# Mutating an antibody against a HicA family toxin

The target is an addiction module toxin of the HicA family, from Actinomycetes.

Target sequence: MKPMSYRDLARRLRRAGCSIIRSSGRHEVWECPCGKHHAPVPNHGRGSVVAAGTVRSIITQLSCLPPGVVQ

Starting antibody Fv, with heavy (H:) and light (L:) chains each numbered sequentially: VH: EVQLQQSGAELVKPGASVKLSCTASGFDLEYTHIHWVKQRPEKGLEWIGRIFPNLGYIKYDPKFQDKATITADTSSNTAYLQLSSLTSEDTAVYYCAGEYDGRFPYWGQGTTLTVSS VL: DIQMTQSPASLSASVGETVTITCRASGNIYNSLAWYQQKQGKSPQLLVYNAKNLADGVPSRFSGSGSGTQYSLKINSLQPEDFGSYYCQHYYFGRVTFGGGTKLEIK

Folding the sequences together gives this model.
Amino acid sequence: MKPMSYRDLARRLRRAGCSIIRSSGRHEVWECPCGKHHAPVPNHGRGSVVAAGTVRSIITQLSCLPPGVVQ
Amino acid sequence: EVQLQQSGAELVKPGASVKLSCTASGFDLEYTHIHWVKQRPEKGLEWIGRIFPNLGYIKYDPKFQDKATITADTSSNTAYLQLSSLTSEDTAVYYCAGEYDGRFPYWGQGTTLTVSS
Amino acid sequence: DIQMTQSPASLSASVGETVTITCRASGNIYNSLAWYQQKQGKSPQLLVYNAKNLADGVPSRFSGSGSGTQYSLKINSLQPEDFGSYYCQHYYFGRVTFGGGTKLEIK
Repeated sequence: MKPMSYRDLARRLRRAGCSIIRSSGRHEVWECPCGKHHAPVPNHGRGSVVAAGTVRSIITQLSCLPPGVVQ
Repeated sequence: EVQLQQSGAELVKPGASVKLSCTASGFDLEYTHIHWVKQRPEKGLEWIGRIFPNLGYIKYDPKFQDKATITADTSSNTAYLQLSSLTSEDTAVYYCAGEYDGRFPYWGQGTTLTVSS
Repeated sequence: DIQMTQSPASLSASVGETVTITCRASGNIYNSLAWYQQKQGKSPQLLVYNAKNLADGVPSRFSGSGSGTQYSLKINSLQPEDFGSYYCQHYYFGRVTFGGGTKLEIK
């Protein structure tokens, strides 16, 4: 799992059918395309780096996503 | 320009089925949640369901679970709403809408369905 | 399931007046609320999203406010083109709920 910018992570999540359903300050809650799973995603700006462990945690929580869709 | 173009008005008999279409231009429908909304004057806007065509995820309001079937054809960039066992209660305008983060910046022009004997 | 109660159902006002339309949720919706305008014979158009953000091209006389379970759309200095129907809308776990609507008529 590689770290990536928030912009790149968000673009990949949206293309997979994920949506932001809540936003408060620097914290977002994203929902998977099936509507059943959520993950917190940090947003410290479009270019901010999301660590590899955090990316892995987000993908694990959004468990309906196909393998490799974010990587 | 982003547009959702819906099929023309329908006049059908009770008990029949109808299939309404919604064709996207200016974006790939495959990667967009497409929703269907019913409007009767006395009931306002009623959500029917949605589809994410790329992965085939579909969700219905329970009220429409046995009435509506939502499909999509990504090769023609078109979503469909099929309504079965039509009654006078199905007479309405039906809209398709494109979602972004739980809201609808894009709507089709609506299709009027009249169910009459 | 979250239910949305919109009030008033109808409202008469004159050009130049300020009006407020209210939407109440049956539980906390965390500002996940949009407002739409629908003119007679037309599709709904997005006005406000995330409770208070104006959609592109929406005049600044429109504003959204609220939090928790109570949300409002305010229209300052009504213009002739503002008459029509207004709907609030919430999104939750892949489901969508609309308020019952408010018909804004010229007095």

All structures and binding effects here are computed, not measured, and may be mistaken.

## Trial 1: H:Y57F and L:K52N

Pairing H:Y57F with L:K52N leaves predicted affinity about the same, so the parent sequence stays. In CDR-H2, H:Phe57 still lies against target Pro33, Cys34 and Cys64, but lacks the tyrosine's hydrogen bond to the Cys64 backbone. Neither residue at L:52, in CDR-L2, makes steady contact. The ring at H:57 seems to matter more than its hydroxyl.

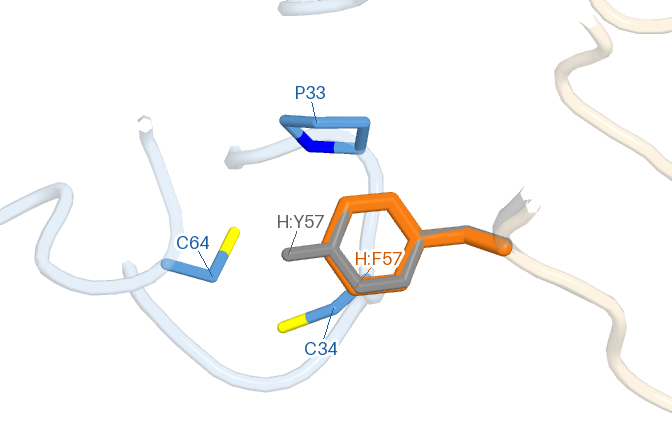
H:Y57F beside target Pro33, Cys34 and Cys64, with the old side chain gray, the new one orange and target residues blue. These views use one predicted model apiece and draw its polar contacts as dashes; some don't hold up in repeat predictions, and the text doesn't count them.

## Trial 2: H:R50F and H:K59L

With H:R50F and H:K59L, both in CDR-H2, predicted affinity decreases sharply. H:Arg50 hydrogen-bonds to the backbone of target Pro33, which phenylalanine only grazes, and H:Leu59 loses the lysine's faint contact with Cys34 and Gly35. H:His33 switches its backbone partner from target Gly17 to Pro33, while H:Tyr31 leaves Arg15. Losing the arginine's bond is a plausible cause, though neither mutation is tested alone.

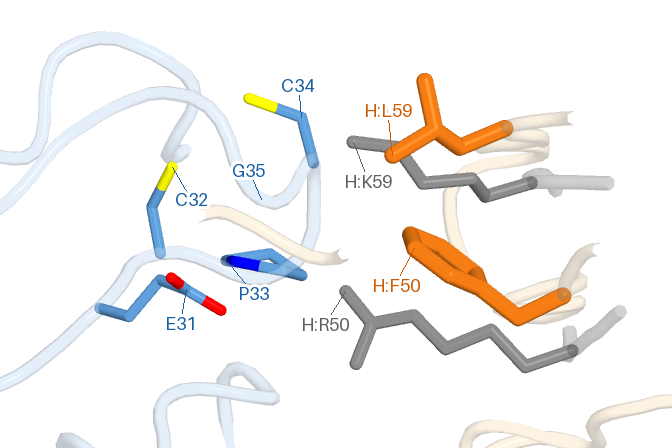
H:R50F and H:K59L near the target stretch from Glu31 to Gly35.

## Trial 3: H:F52I

H:F52I brings a large decrease in predicted affinity. The CDR-H2 phenylalanine covers target Ala16, Gly17 and Pro33, and with isoleucine the complex cannot be modelled reliably. A flat ring probably fits this patch of small residues better than a branched side chain.

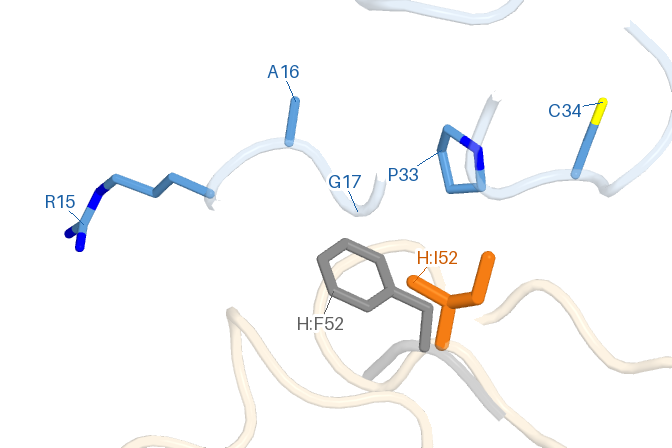
H:F52I laid onto the parent's pose, near target Ala16, Gly17 and Pro33.

## Trial 4: H:D101Q

After H:D101Q, predicted affinity decreases steeply. In CDR-H3, H:Asp101 forms a salt bridge with target Arg14 and rests against Ile20, hydrogen-bonding to its backbone. The variant has no dependable binding geometry. Glutamine is longer and uncharged, so both reach and charge may matter.

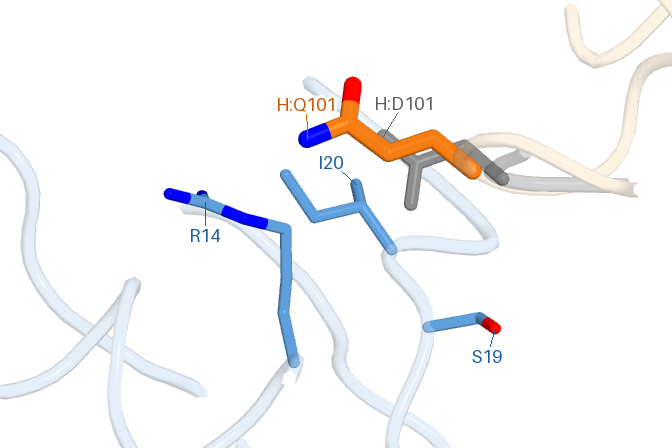
H:D101Q with target Arg14, Ser19 and Ile20.

## Trial 5: H:D101F and L:S32Y

Combining H:D101F with L:S32Y greatly decreases predicted affinity. Phenylalanine cannot reproduce the aspartate's polar bonds to target Arg14 and Ile20, and tyrosine adds bulk in CDR-L1, where L:Ser32 just brushes target Ile21. The variant's placement is uncertain, and either mutation could be responsible.

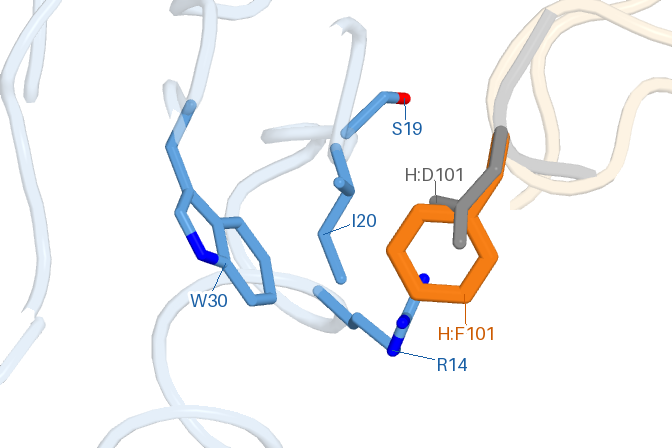
H:D101F laid onto the parent's pose, near target Arg14, Ile20 and Trp30.

## Trial 6: H:G102S

With H:G102S, predicted affinity increases, and the variant becomes the parent sequence. The CDR-H3 glycine makes no lasting contact, whereas serine hydrogen-bonds to the backbone of target Ile20 and sits against Ile21. A small polar side chain appears well suited to the backbone groups available along this strand.

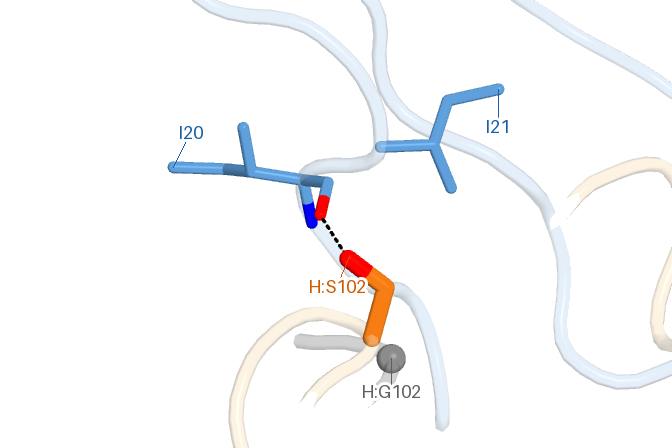
H:G102S beside target Ile20 and Ile21.

## Trial 7: L:Y30K

L:Y30K makes no real difference to predicted affinity and is not kept. Like the CDR-L1 tyrosine, lysine lies against target Arg22, although it brings a like charge close. Its flexible chain may preserve enough contact while limiting repulsion.

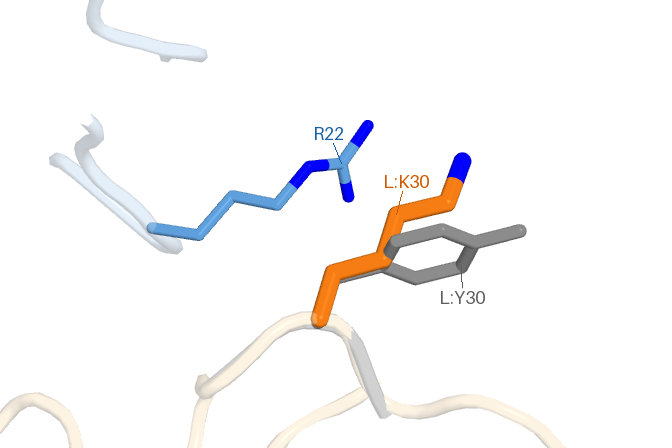
L:Y30K next to target Arg22.

## Trial 8: L:G94F

Predicted affinity decreases markedly with L:G94F. The CDR-L3 glycine bonds through its backbone to target Glu31, while phenylalanine only skims Glu31 and Gly35. L:Phe93 gains contact with target Ile21, but H:Ser102 leaves that residue, H:Asp101 loses its bond to Ile20, and H:Leu55 leaves Pro33. Such scattered changes suggest that the ring shifts the whole antibody.

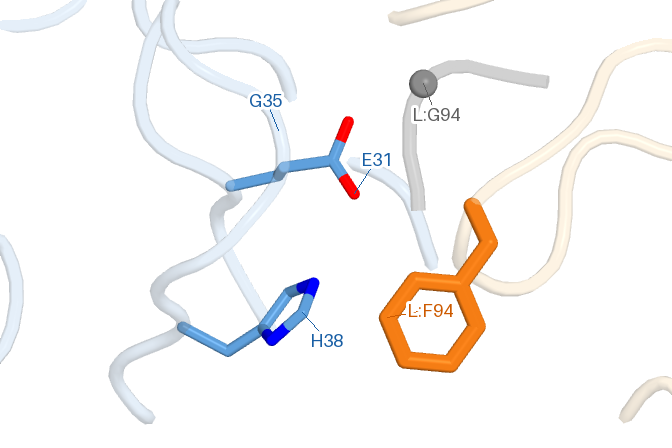
L:G94F near target Glu31, Gly35 and His38, with the old binder laid onto the new pose.

## Trial 9: L:Y92W

Under L:Y92W, predicted affinity holds about level, and the parent sequence stays. The CDR-L3 tyrosine touches target His38, whereas tryptophan finds no steady partner. That contact apparently contributes little.

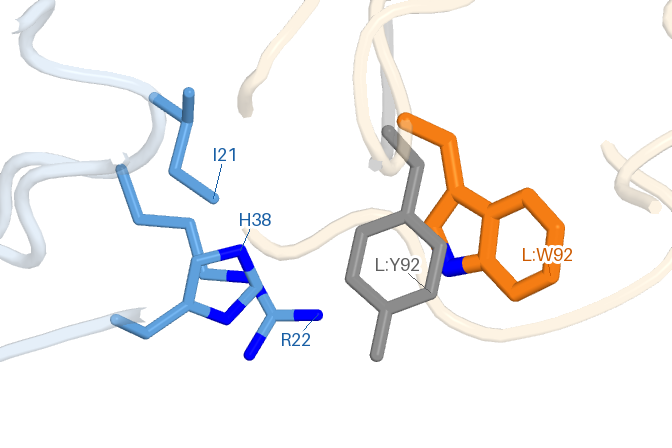
L:Y92W near target Ile21, Arg22 and His38.

## Trial 10: H:D101Y and L:F93D

Together, H:D101Y and L:F93D decrease predicted affinity. H:Tyr101 lies against target Arg14, Ile20 and Trp30 without the aspartate's polar bonds. In CDR-L3, L:Asp93 trades the ring's contacts with target Lys36 and His38 for a hydrogen bond to His38. It keeps the backbone bond to Glu31 but puts a negative charge beside it.

Elsewhere, H:Tyr100 loses its hydrogen bond to target Arg14, and some packing rearranges. The missing salt bridge and the new repulsion could both contribute.

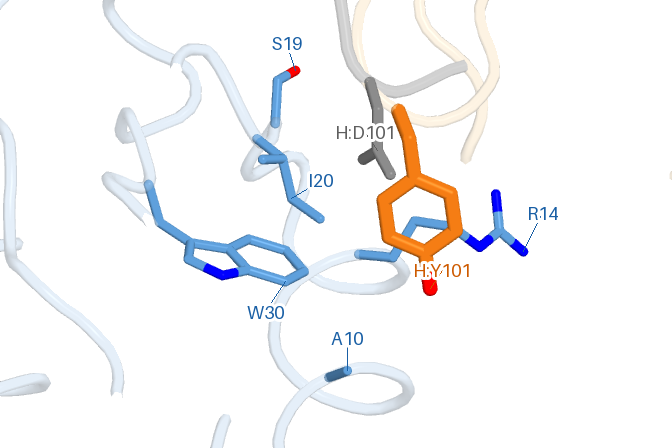
H:D101Y among target Arg14, Ile20 and Trp30.

## Trial 11: H:Y100N and L:Y91L

The pair H:Y100N and L:Y91L leaves predicted affinity essentially unchanged and is not carried forward. In CDR-H3, asparagine gives up the tyrosine's packing and hydrogen bond with target Arg14. In CDR-L3, L:Tyr91 contacts target Ile21 and bonds to Glu31, both of which leucine scarcely reaches. Either these contacts are dispensable or the mutations offset each other.

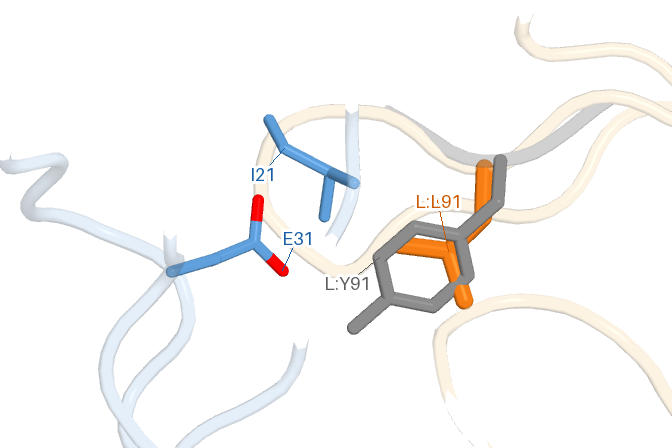
L:Y91L near target Ile21 and Glu31.

## Trial 12: L:S32M and L:Y91I

For L:S32M with L:Y91I, the decrease in predicted affinity is large. In the parent sequence, L:Ser32 bonds to the backbone of target Ile21 and L:Tyr91 to Glu31. Both replacements are hydrophobic, and no reliable complex emerges. Leucine's tolerance at L:91 casts suspicion on the methionine, but isoleucine's different branching could also matter.

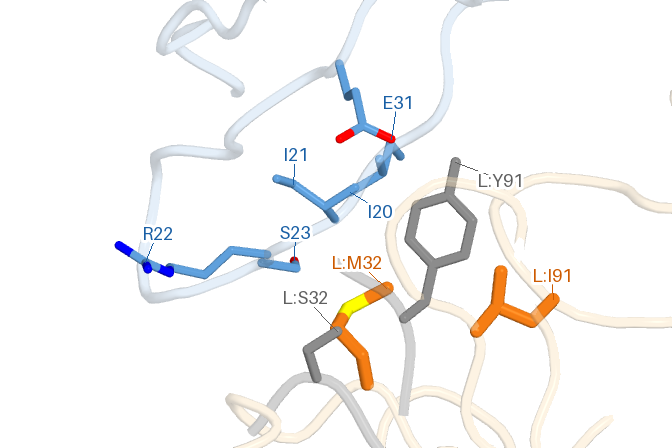
L:S32M and L:Y91I near target Ile20 to Ser23 and Glu31.

## Trial 13: H:Y31D

H:Y31D decreases predicted affinity. The CDR-H1 tyrosine rests against Arg15 in the target's helix, while aspartate hardly reaches Arg14 or Arg15. An opposite charge looks attractive here, but this short side chain seems unable to replace the ring's broad contact.

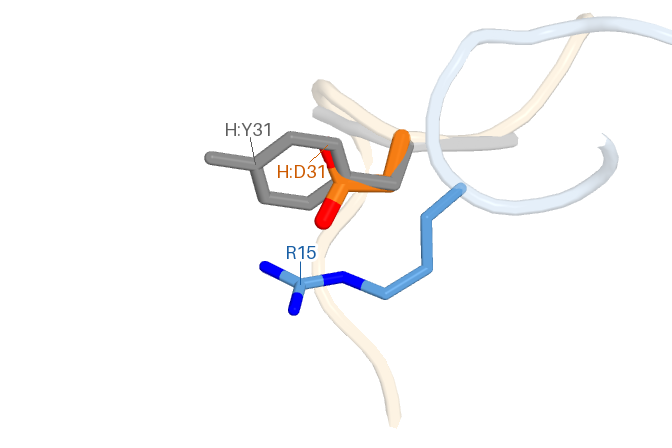
H:Y31D beside target Arg15.

## Trial 14: H:H33W

When H:H33W is introduced, predicted affinity decreases. Tryptophan keeps the CDR-H1 histidine's bond to the target Gly17 backbone and its contact with Pro33. However, H:Phe52 leaves Pro33, and H:Leu55 moves from Pro33 and Pro66 to Ala16. The larger ring may crowd its CDR-H2 neighbors.

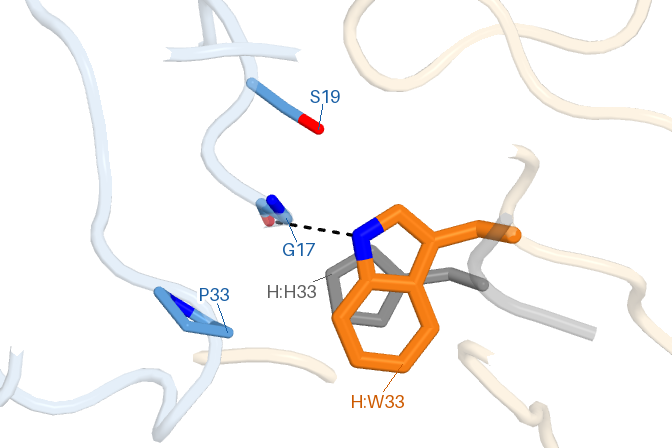
H:H33W with target Gly17, Ser19 and Pro33.

## Trial 15: H:S102N

Predicted affinity decreases with H:S102N. Like serine, asparagine touches target Ile21. It also bonds to that residue's backbone, and links to Ile20 backbone to backbone. These contacts do not explain the decrease, a reminder that added hydrogen bonds need not help.

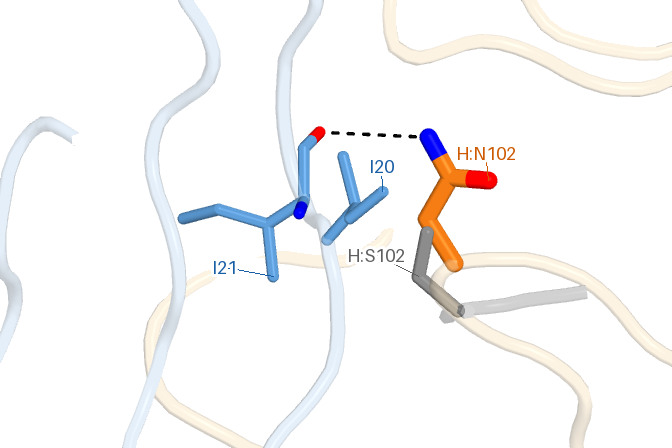
H:S102N against target Ile20 and Ile21.

## Trial 16: H:L29V and H:N54R

H:L29V and H:N54R together increase predicted affinity, and both enter the parent sequence. In CDR-H2, H:Arg54 bonds to the backbone of target Arg15, where asparagine had no steady contact. H:Tyr31 gains a hydrogen bond to Arg15 too, while H:Leu55 leaves Pro33.

Arginine's reach likely suits backbone carbonyls near the end of the helix. Neither residue at H:29 holds contact with the target, but an indirect effect through CDR-H1 remains possible.

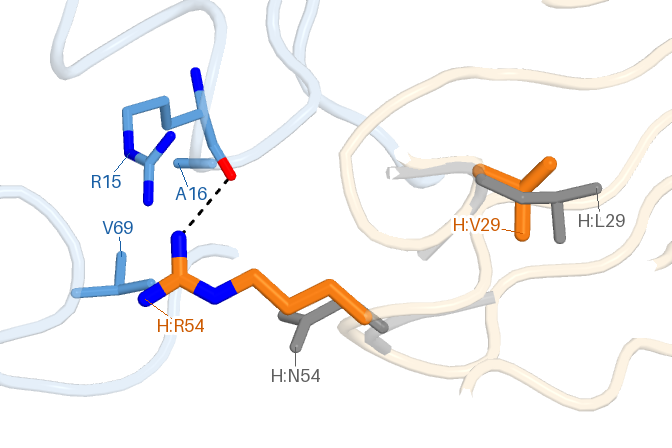
H:N54R and H:L29V, with target Arg15, Ala16 and Val69.

## Trial 17: L:Y91L and L:F93G

With L:Y91L and L:F93G, predicted affinity increases, making this the new parent sequence. Leucine again loses the tyrosine's bond to target Glu31 and only brushes Ile21. Glycine sheds the ring's contacts with target Lys36 and His38 but preserves the backbone bond to Glu31. Lost contacts do not account for a gain. Less bulk may let CDR-L3 settle more comfortably, though neither mutation is isolated.

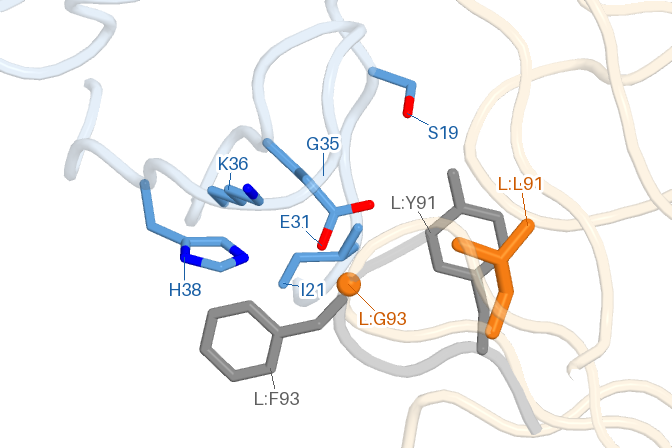
L:F93G and L:Y91L near target Ile21, Glu31, Lys36 and His38.

## Trial 18: L:S32K

L:S32K leads to a decrease in predicted affinity. Serine bonds to the backbone of target Ile21, whereas lysine bonds to that of Ile20 and leans against Ile21. H:His33 gains packing with target Gly17, but H:Tyr100 loses its bond to Arg14. Every larger residue tried at L:32 appears in a poorer variant, which suggests limited room.

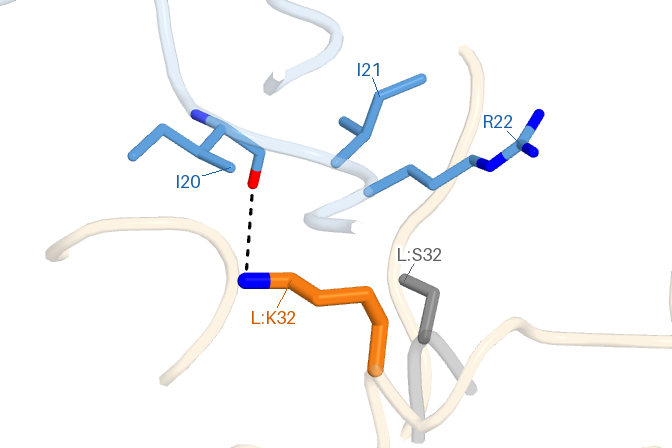
L:S32K beside target Ile20, Ile21 and Arg22.

## What this target wants from a binder

The best design comes from trial 17 and carries H:L29V, H:N54R, H:G102S, L:Y91L and L:F93G. Its predicted affinity is far higher than at the start, and its interface is modelled with confidence.

Final sequence: VH: EVQLQQSGAELVKPGASVKLSCTASGFDVEYTHIHWVKQRPEKGLEWIGRIFPRLGYIKYDPKFQDKATITADTSSNTAYLQLSSLTSEDTAVYYCAGEYDSRFPYWGQGTTLTVSS VL: DIQMTQSPASLSASVGETVTITCRASGNIYNSLAWYQQKQGKSPQLLVYNAKNLADGVPSRFSGSGSGTQYSLKINSLQPEDFGSYYCQHLYGGRVTFGGGTKLEIK

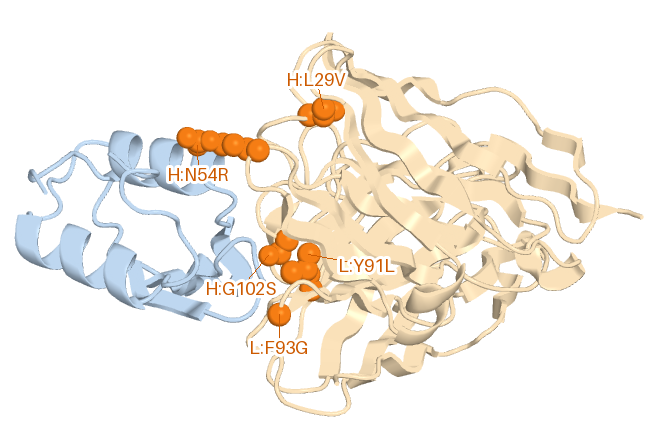
The final complex, with the target pale blue, the binder pale orange and the mutated side chains as orange spheres.

The predictions favor short polar residues along the target strand at Ile20 and Ile21: H:Asp101, which also pairs with target Arg14, and serines at H:102 and L:32. They favor aromatic rings at H:31 against target Arg15, at H:52 over Ala16 and Gly17, and at H:57 beside Pro33 and the cysteines, with the modestly sized H:His33 nearby. Arginines at H:50 and H:54 reach the target backbone at Pro33 and Arg15, though both were changed only in pairs.

At target Glu31, the preferred arrangement is a trimmed CDR-L3, with L:Leu91 and backbone bonds from L:Gly93 and L:Gly94. Positions L:30, L:92 and possibly H:100 appear more forgiving. The predictions argue against replacing H:Asp101, removing the rings at H:31 or H:52, and adding bulk at H:33, H:102, L:32 or L:94.